The starting design was an 88-residue minibinder with two helices and three strands, and it had no well-defined position on its target, a DUF6602 domain-containing protein from Pseudomonas. All structures and binding effects described here were computed, and none was measured.

Target sequence: MSGTDLLLNSIETLRENLMLGHKQSQKYPTTVIGNERELIIESLLARVLPQNVRYGSGVIMDCYGKTSGQVDIVLECEQSFSLPITSGKQRLYFADTVAAAIEVKSDLGKQKAEAFAQSDAVQRLQRKKSKKDFRLNNQYIVPSYIIAFKGPAEKKLSDLLYKECRKKKQLYPTGILCLDPAYFFSFEPTGNYEATGDNAIFAFLCSLSNWLSFNRDSRFDIKSYLSLLN

Starting binder sequence: MIREKIKKLFKEVVELLEENGFELILDELDGIDEDEDFLSIVFQAENKNGEDITKVIKAKGKGPDDEDLKEAYEELKEFYEELKEYFK

In silico complex, binder last:
């Protein structure tokens, strides 16, 4: 069995597990399942990312006091901190030390306005440059992904981006992963990347991994944050 | 006067991006002529190869001495110089 065969088998297993979990979650009332779709995605990340990557949910703020909306999954930079907002799992994150933000949707076609608006709000947060490396053109923003269990056909994605982003003056998300039909599109500094079929999840993981690595050295602008406190 | 410098440099950034093959997906200058809580400067641009350049610059839109606007101008100026270096 070649390395390619092993990779493809592993990716198919990951996709099947995600879709099975989603299918099972749809059999129960919303009062029973709660945030099941987020837990499914978090379980994937926990199996494929290093254990030192912290996951959470909550609100991201910037050094000017602006906030995102509620973010389903926030990945923190390795050497950072966040503050609890409630006794539950909600946290306050800081844009300078968030490695990536992920919105999880059951059906992107039905939830597109919410998904793209949330992604835009995250990306508009001010993030201070931590080093002078312009090769990754998005170093000044929090990477924002949309993961949808269902969505429009791949060929309709450009129309969706035009309608939700260009016409509404909203930023394109860093990437969009749809599980059914299976595709991933990202807007990478080195060029747009797309993958369809079984390769979609792998492409998403590669994109996310590159951003986690790029954002490892992010740091606070202490002066700007302290100025908010008077 | 600082607001006019920001407007002029904003236009120069747009022109530089377009001259180098980038289409502006979003070029936003919000709050520059208004008493807003924030001034927001946003660029998102893409070239034919799909390369993406995205930059967000903010300033508090009120204050007695324009210090925050001067910081926004300096960030915009630094971005402009980084783009020129990148396009060399």
């Amino acid at each position: 069995m070649s390395g390619t065969d092993l990779l493809l088998n592993s990716i198919e297993t990951l996709r099947e597990n995600l879709m099975l979990g989603h299918k099972q979650s749809q059999k129960y009332p919303t009062t029973v399942i709660g945030n099941e779709r987020e837990l499914i995605i978090e379980s994937l990340l926990a199996r494929v990312l290093p254990q030192n990557v912290r996951y959470g949910s909550g609100v991201i703020m910037d050094c000017y006091g602006k906030t995102s909306g509620q973010v389903d999954i926030v990945l923190e930079c390795e050497q950072s901190f966040s503050l609890p907002i409630t006794s539950g799992k909600q946290r306050l994150y800081f844009a300078d030390t968030v490695a990536a933000a992920i919105e999880v949707k059951s059906d992107l076609g039905k939830q597109k306005a919410e998904a793209f608006a949330q992604s835009d709000a995250v990306q508009r947060l001010q993030r201070k440059k931590s080093k002078k490396d312009f090769r990754l053109n998005n170093q000044y923003i929090v990477p924002s992904y949309i993961i949808a269990f269902k969505g429009p056909a791949e060929k309709k994605l450009s129309d969706l981006l035009y309608k939700e982003c260009r016409k509404k003056k909203q930023l394109y998300p860093t990437g969009i992963l749809c599980l059914d039909p299976a595709y991933f599109f990202s807007f990478e500094p080195t060029g747009n990347y797309e993958a369809t079929g079984d390769n979609a999840i792998f492409a998403f993981l590669c994109s996310l991994s590159n951003w986690l690595s790029f954002n490892r050295d992010s740091r606070f602008d202490i002066k700007s944050y302290l100025s908010l406190l008077n | 006067m600082i607001r006019e410098k920001i407007k002029k440099l904003f236009k120069e950034v747009v022109e530089l991006l377009e001259e180098n093959g980038f289409e502006l997906i979003l070029d936003e200058l919000d709050g520059i002529d208004e008493d807003e809580d924030f001034l927001s400067i946003v660029f998102q641009a893409e070239n034919k190869n799909g390369e993406d350049i995205t930059k967000v610059i903010k300033a508090k839109g009120k204050g007695p001495d324009d210090e925050d606007l001067k910081e926004a101008y300096e960030e915009l100026k630094e971005f402009y110089e980084e783009l020129k270096e990148y396009f060399k």

Each candidate was made from the best design so far, called the parent, and compared with it. Mutations always refer to the binder.

The first candidate carried Gln44→Ile in strand 2 and was predicted to bind more weakly. A polar amide became a branched hydrocarbon, but neither design docked convincingly, so no contact could account for the decline.

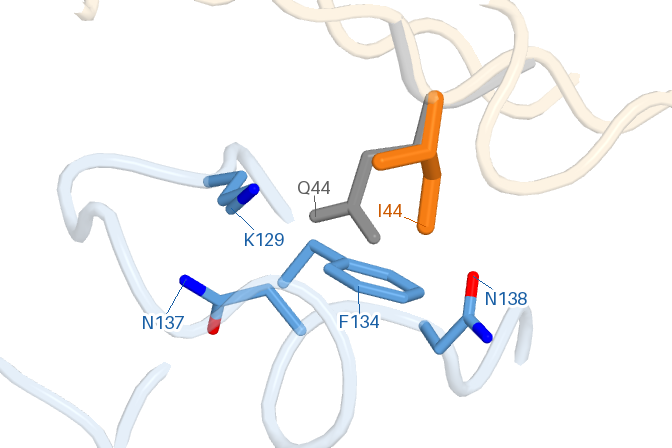
Gln44→Ile near target Phe134 and Asn137, with the old binder laid onto the new pose, the old side chain gray, the new one orange and target residues blue. Only one of the repeated predictions is pictured each time, with dashes for its possible hydrogen bonds; the discussion ignores those that don't recur across predictions.

Leu26→Met in strand 1 and Val56→Ala in strand 3 together lowered predicted affinity. One side chain became more flexible and the other smaller. The binder's placement remained uncertain, leaving the cause open.

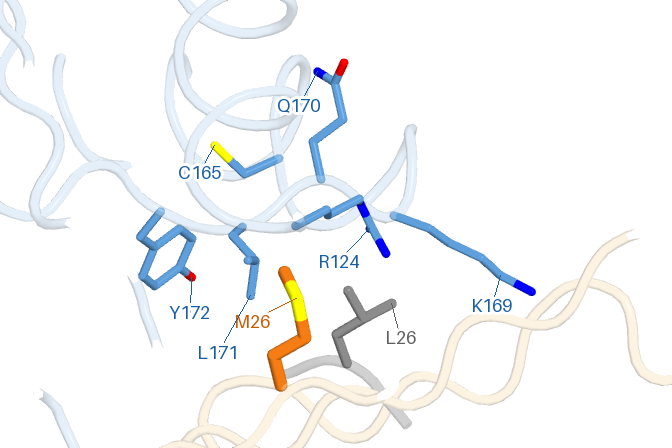
Leu26→Met near target Arg124, Lys169 and Leu171.

With Glu28→Asp in strand 1 and Glu82→Arg in helix 2, predicted binding was essentially unchanged. A pose did emerge, in which Asp28 formed a salt bridge with target Arg124 and Arg82 lay against target Phe134. These plausible contacts brought no net gain, and the starting design remained the parent.

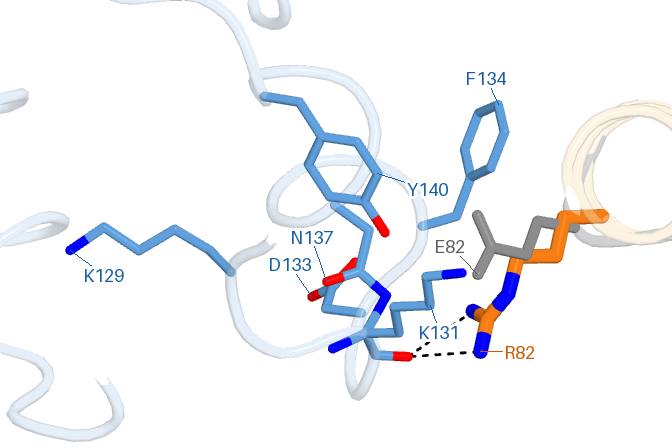
Glu82→Arg near target Asp133 and Phe134.

The pairing of Gln44→Leu in strand 2 with Lys58→Asp in strand 3 was expected to hurt. It removed a polar group and reversed a charge, but with no reliable pose, the effect could not be traced to either mutation.

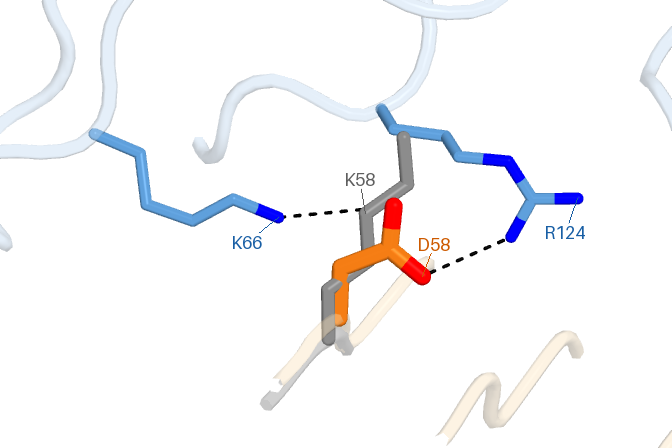
Lys58→Asp near target Lys66 and Arg124, with the old binder laid onto the new pose.

Lys58→Glu alone left predicted affinity about the same. This candidate docked, with Glu58 forming a salt bridge to target Lys66 and a backbone hydrogen bond to target Gln126. It also sat close to the target's negatively charged Asp62, so attraction and repulsion may have offset each other. The mutation was not kept.

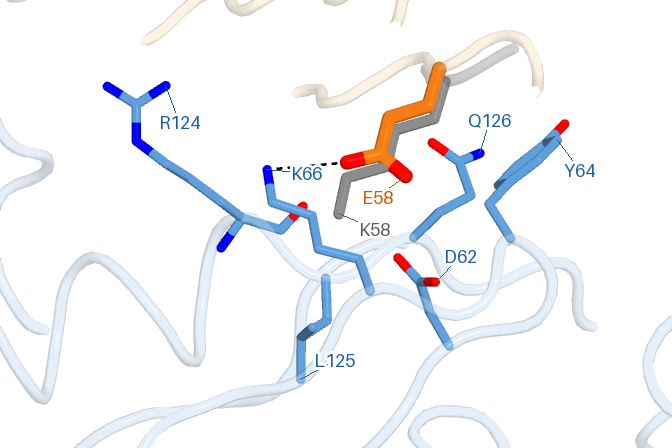
Lys58→Glu among target Asp62, Lys66 and Gln126.

Predicted binding was reduced by Val42→Tyr in strand 2 together with Glu82→Gln in helix 2. Adding an aromatic ring and removing a charge gave the binder no settled position, and there were no dependable contacts to interpret.

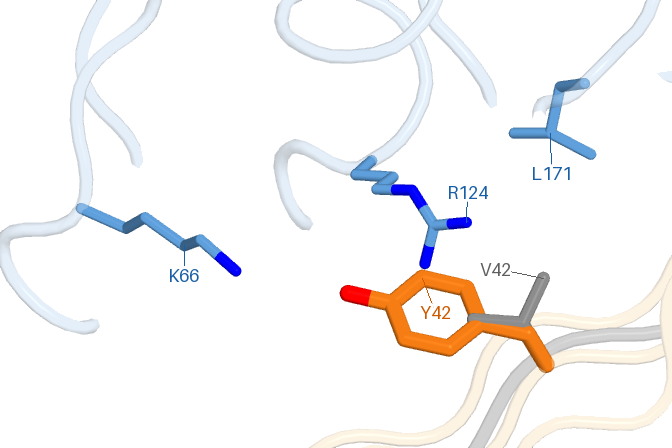
Val42→Tyr near target Lys66, Arg124 and Leu171.

A candidate combining Phe38→Ile in strand 2 with Ile53→Leu in strand 3 was predicted to bind more tightly. The binder now took up a defined pose, with Ile38 against target Tyr64 and Lys66, and Leu53 against target Leu136. Aliphatic side chains suit such partners, including the hydrocarbon stem of a lysine. Either mutation could have been responsible, and both passed into the new parent.

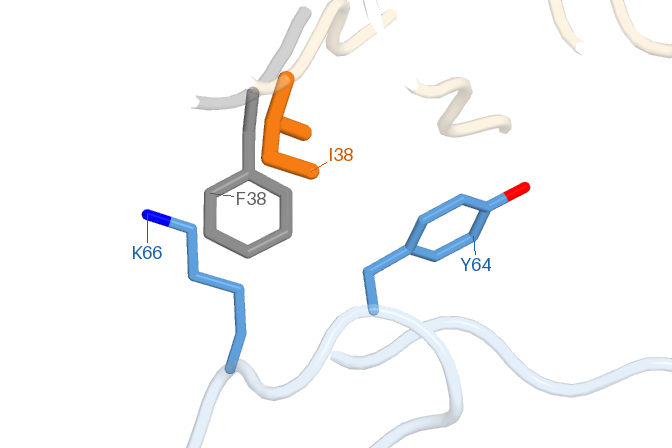
Phe38→Ile beside target Tyr64 and Lys66.

Asp52→Val in strand 3 was expected to enhance affinity. The aspartate had touched target Phe187 and Glu188 and hydrogen-bonded to the Glu188 backbone. Valine kept both neighbors and made a backbone-to-backbone hydrogen bond with Glu188. It probably helped by placing a compact, strand-favoring hydrophobic group beside the ring and removing a negative charge near the glutamate.

Other contacts shifted too: binder Val42 reached target Leu171 and Leu53 reached target Pro189, while binder Phe22 left Leu136, and Ile25 and Gln44 left Phe187. This candidate became the parent.

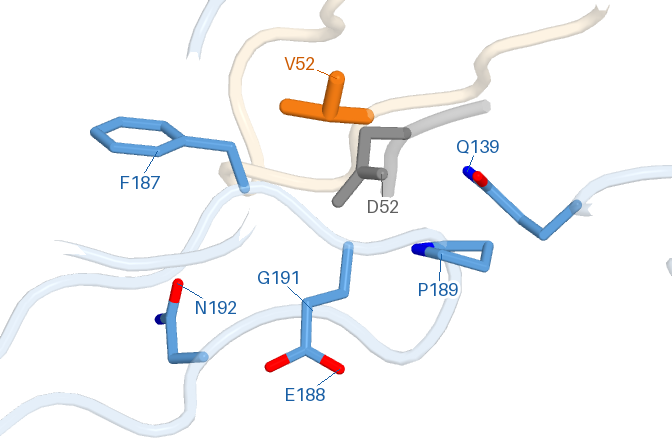
Asp52→Val beside target Phe187, Glu188 and Pro189.

Predicted affinity was far lower with Leu26→Lys in strand 1. Leucine had rested against target Lys169 and Leu171. The lysine still touched Lys169 and hydrogen-bonded to its backbone, but it lost Leu171 and brought a positive charge close to target Arg124. Binder Leu53 also lost target Leu136. The new hydrogen bond was apparently poor compensation for repulsion and lost hydrophobic packing.

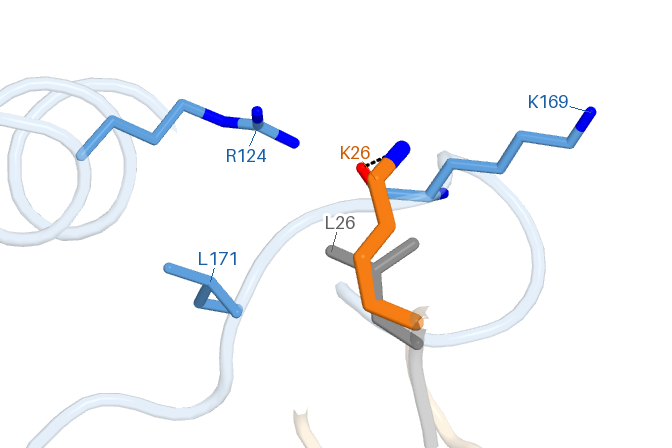
Leu26→Lys among target Arg124, Lys169 and Leu171.

The neighboring strand 3 mutations Glu51→Lys and Val52→Leu greatly reduced predicted binding. Position 51 only grazed the target loop around Pro189 with either charge. Leu52 stayed on target Phe187 but lost both the packing and the backbone hydrogen bond with Glu188, and binder Leu53 slipped off target Leu136. The contacts pointed toward position 52, although this pair alone could not establish that.

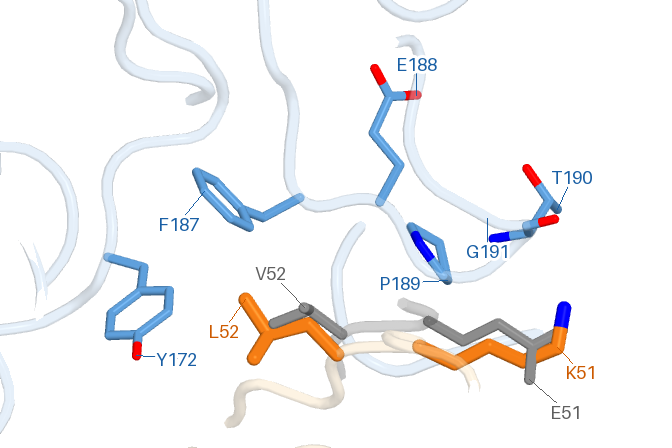
Val52→Leu and Glu51→Lys beside target Phe187, Glu188 and Pro189.

Ile25→Val and Leu26→Phe in strand 1, combined with Val52→Pro in strand 3, were expected to hurt severely. In the parent, Ile25 touched target Arg166 and Tyr172, Leu26 touched Lys169 and Leu171, and Val52 paired with Glu188. The candidate no longer had a credible pose. Proline lacks a backbone NH and fits strands poorly, making it a suspect, but all three mutations altered interface residues.

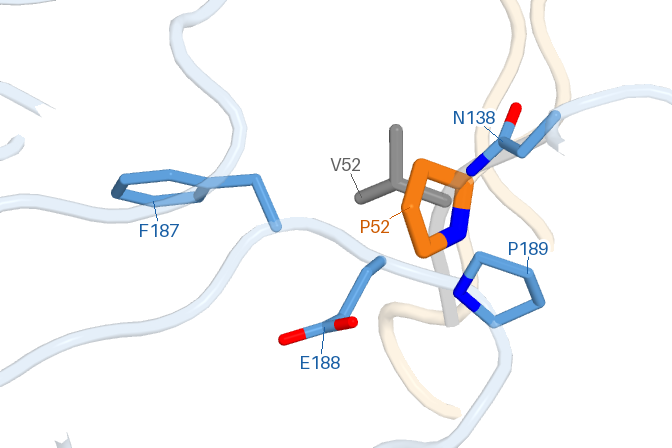
Val52→Pro near target Phe187, Glu188 and Pro189.

Predicted affinity was higher with Lys11→Glu in helix 1 plus Leu53→Phe and Lys55→Ile in strand 3. Position 11 had no lasting contact with the target before or after. Phe53 kept target Leu136 and Pro189 as partners, Ile55 kept target Tyr140, and binder Asp68 gained a hydrogen bond to target Tyr64. A larger ring and an uncharged side chain may have fitted these nonpolar surfaces better, though their contributions were not separated. All three mutations were carried forward.

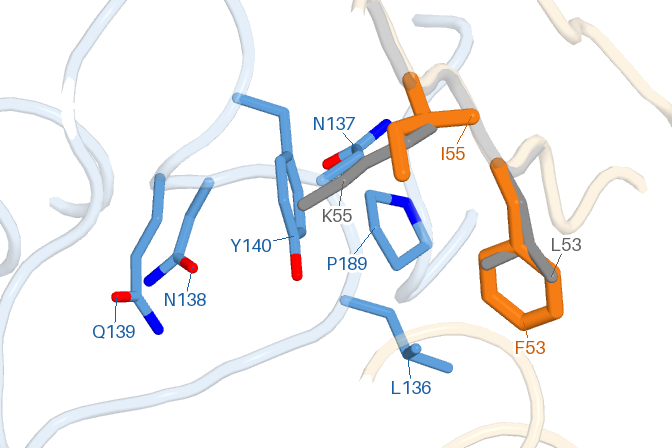
Leu53→Phe and Lys55→Ile near target Leu136, Tyr140 and Pro189.

Ile25→Met in strand 1 and Glu46→Arg in strand 2 together improved predicted binding. Met25 retained target Tyr172 but gave up Arg166, while position 46 traded a glancing contact with Tyr172 for one with target Phe187. Those local changes explained little. Along strand 3, however, Glu51 gained target Gly191 and Thr54 made a backbone hydrogen bond to target Gln139, although Ile55 left Tyr140. The strand may have settled into a better position, and this candidate became the parent.

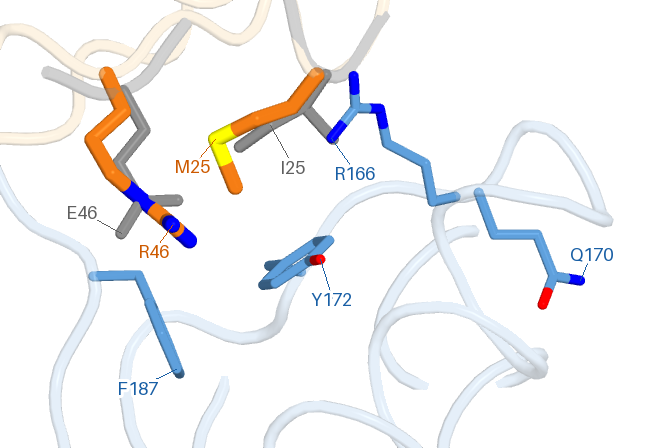
Ile25→Met and Glu46→Arg near target Arg166, Tyr172 and Phe187.

Val52→Leu, now on its own, was predicted to bind much more weakly. Leucine kept target Phe187 and, this time, the backbone hydrogen bond to Glu188, but again lost its packing against Glu188. Binder Ile55 moved from target Phe134 to Tyr140, and new contacts by Met25 and Glu82 did not make up the difference. Both leucine candidates suggested that this site needs valine's short, beta-branched shape as well as its hydrophobicity.

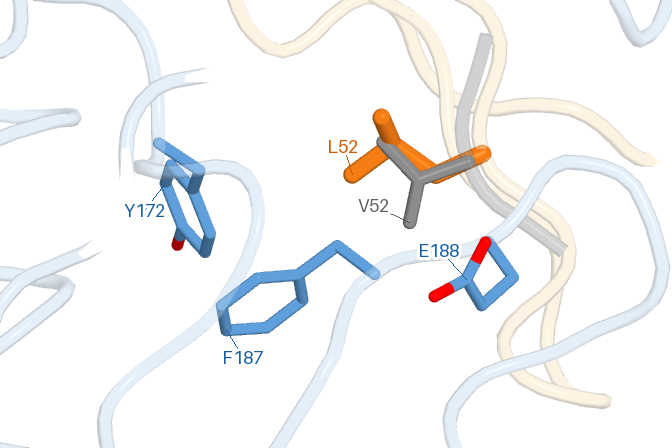
Val52→Leu beside target Tyr172, Phe187 and Glu188.

Met25→Val in strand 1 lowered predicted affinity sharply. Valine still touched target Tyr172, so the visible losses lay in strand 3: Glu51 left target Gly191, Thr54 lost its hydrogen bond to Gln139, and Ile55 shifted from Phe134 to Tyr140. Binder Glu82 did gain target Leu136. A shorter residue at position 25 may have changed how the whole sheet rested on the target.

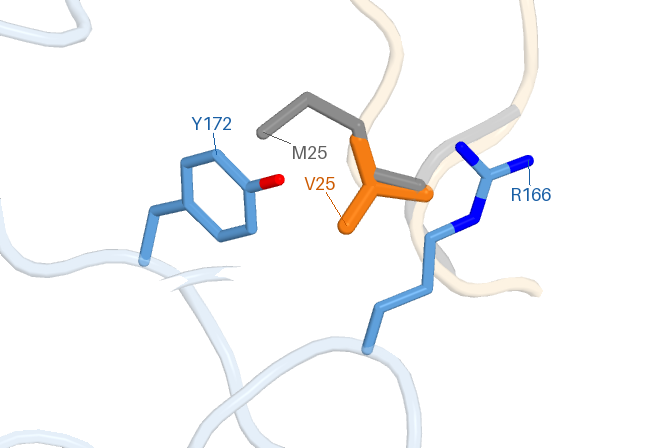
Met25→Val near target Arg166 and Tyr172.

Glu75→Gln in helix 2 was expected to reduce affinity. The glutamate had no persistent partner, and the glutamine only brushed target Gln126, Lys128 and Tyr140. Binder Glu51 lost target Pro189 and Gly191, while Val56 gained Ile141 and Glu82 gained Leu136. Removing a negative charge near target lysines may have weakened longer-range attraction, but the contacts gave no clear answer.

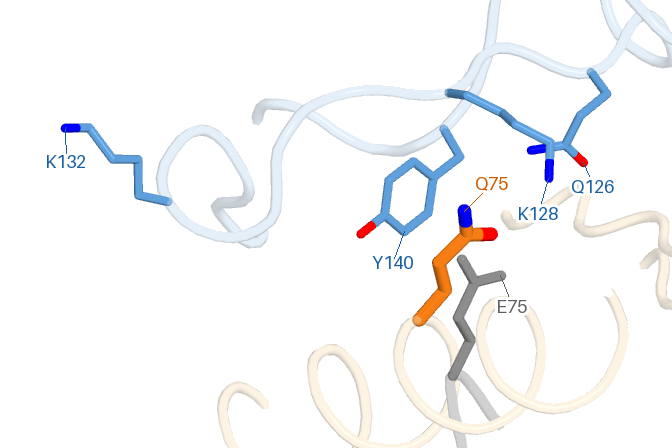
Glu75→Gln near target Gln126, Lys128, Lys132 and Tyr140.

Ser40→Glu in strand 2 with Glu51→Lys in strand 3 made no appreciable difference to predicted binding. Glu40 formed a salt bridge with target Arg124, where serine had made no regular contact, while Lys51 kept target Pro189 but lost Gly191. Binder Ile55 and Phe79 moved from target Phe134 to Arg135, whose backbone also gained a hydrogen bond from binder position 82. Gains and losses seemed to balance, and the parent stayed.

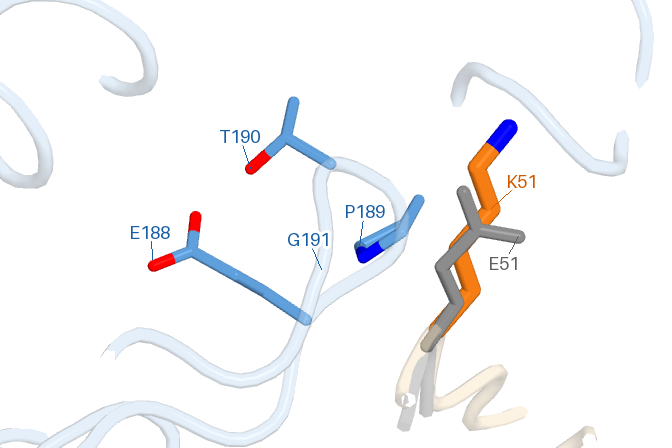
Glu51→Lys beside target Glu188, Pro189 and Gly191.

Three strand 1 mutations, Met25→Val, Leu26→Val and Asp30→Glu, gave much lower predicted affinity. Val25 touched target Cys165 and Arg166 as well as Tyr172, Val26 added target Gln170 to Lys169 and Leu171, and position 30 stayed out of contact. Farther off, binder Ile38 lost target Tyr64, and Glu51 lost Pro189 and Gly191. Touching more neighbors locally did not mean a better overall fit, and Met25→Val had already been costly by itself.

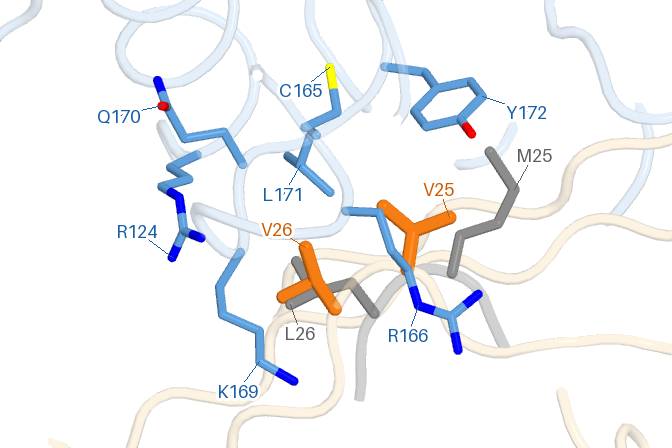
Leu26→Val and Met25→Val near target Arg166, Lys169, Leu171 and Tyr172.

The best design was therefore the parent that arose from Ile25→Met and Glu46→Arg. Relative to the start, it also carried Lys11→Glu, Phe38→Ile, Asp52→Val, Ile53→Phe (by way of leucine) and Lys55→Ile. It had a confidently modelled interface and was predicted to bind far more tightly than the starting design.

Final binder sequence: MIREKIKKLFEEVVELLEENGFELMLDELDGIDEDEDILSIVFQARNKNGEVFTIVIKAKGKGPDDEDLKEAYEELKEFYEELKEYFK

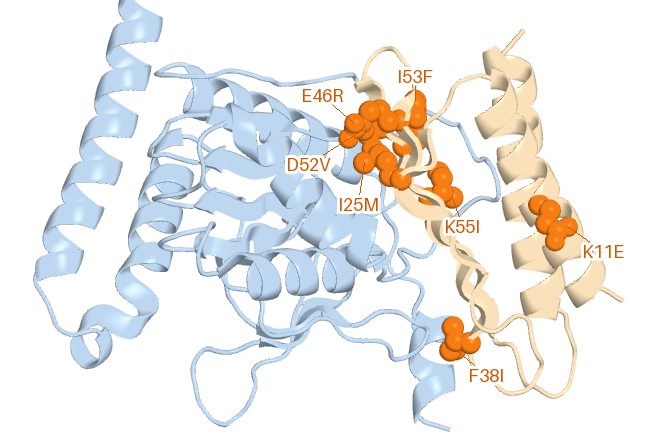
The final complex, with the target pale blue, the binder pale orange and side chains that differ from the start shown as orange spheres.

For this target, the predictions favor a binder that lays hydrophobic strand residues against the target's loops. Strand 3 was central, with a compact valine at position 52 against target Phe187 and backbone-bonded to Glu188, Phe53 against Leu136 and Pro189, Thr54 bonded to Gln139, and Ile55 on Phe134. In the other strands, the favored residues were a long nonpolar methionine at 25 on target Tyr172, leucine at 26 on Lys169 and Leu171, and isoleucine at 38 on Tyr64 and Lys66. Binder Val42 and Gln44 also covered Leu171, and Phe79, Leu83 and Tyr86 of helix 2 gathered around target Leu136.

Complementary charges accompanied this packing, with binder Glu23 meeting target Arg166, Glu28 meeting Arg124, and Lys58 meeting Asp62, although candidates that introduced salt bridges showed no net predicted gain. The single mutations argue against leucine or aspartate at 52, valine at 25, lysine at 26 near target Arg124, and replacing Glu75 with glutamine. Proline at 52 and hydrophobic replacements for Gln44 also look unpromising, on less direct evidence. Above all, the predictions favor side chains whose size and shape let the rest of the interface stay in place.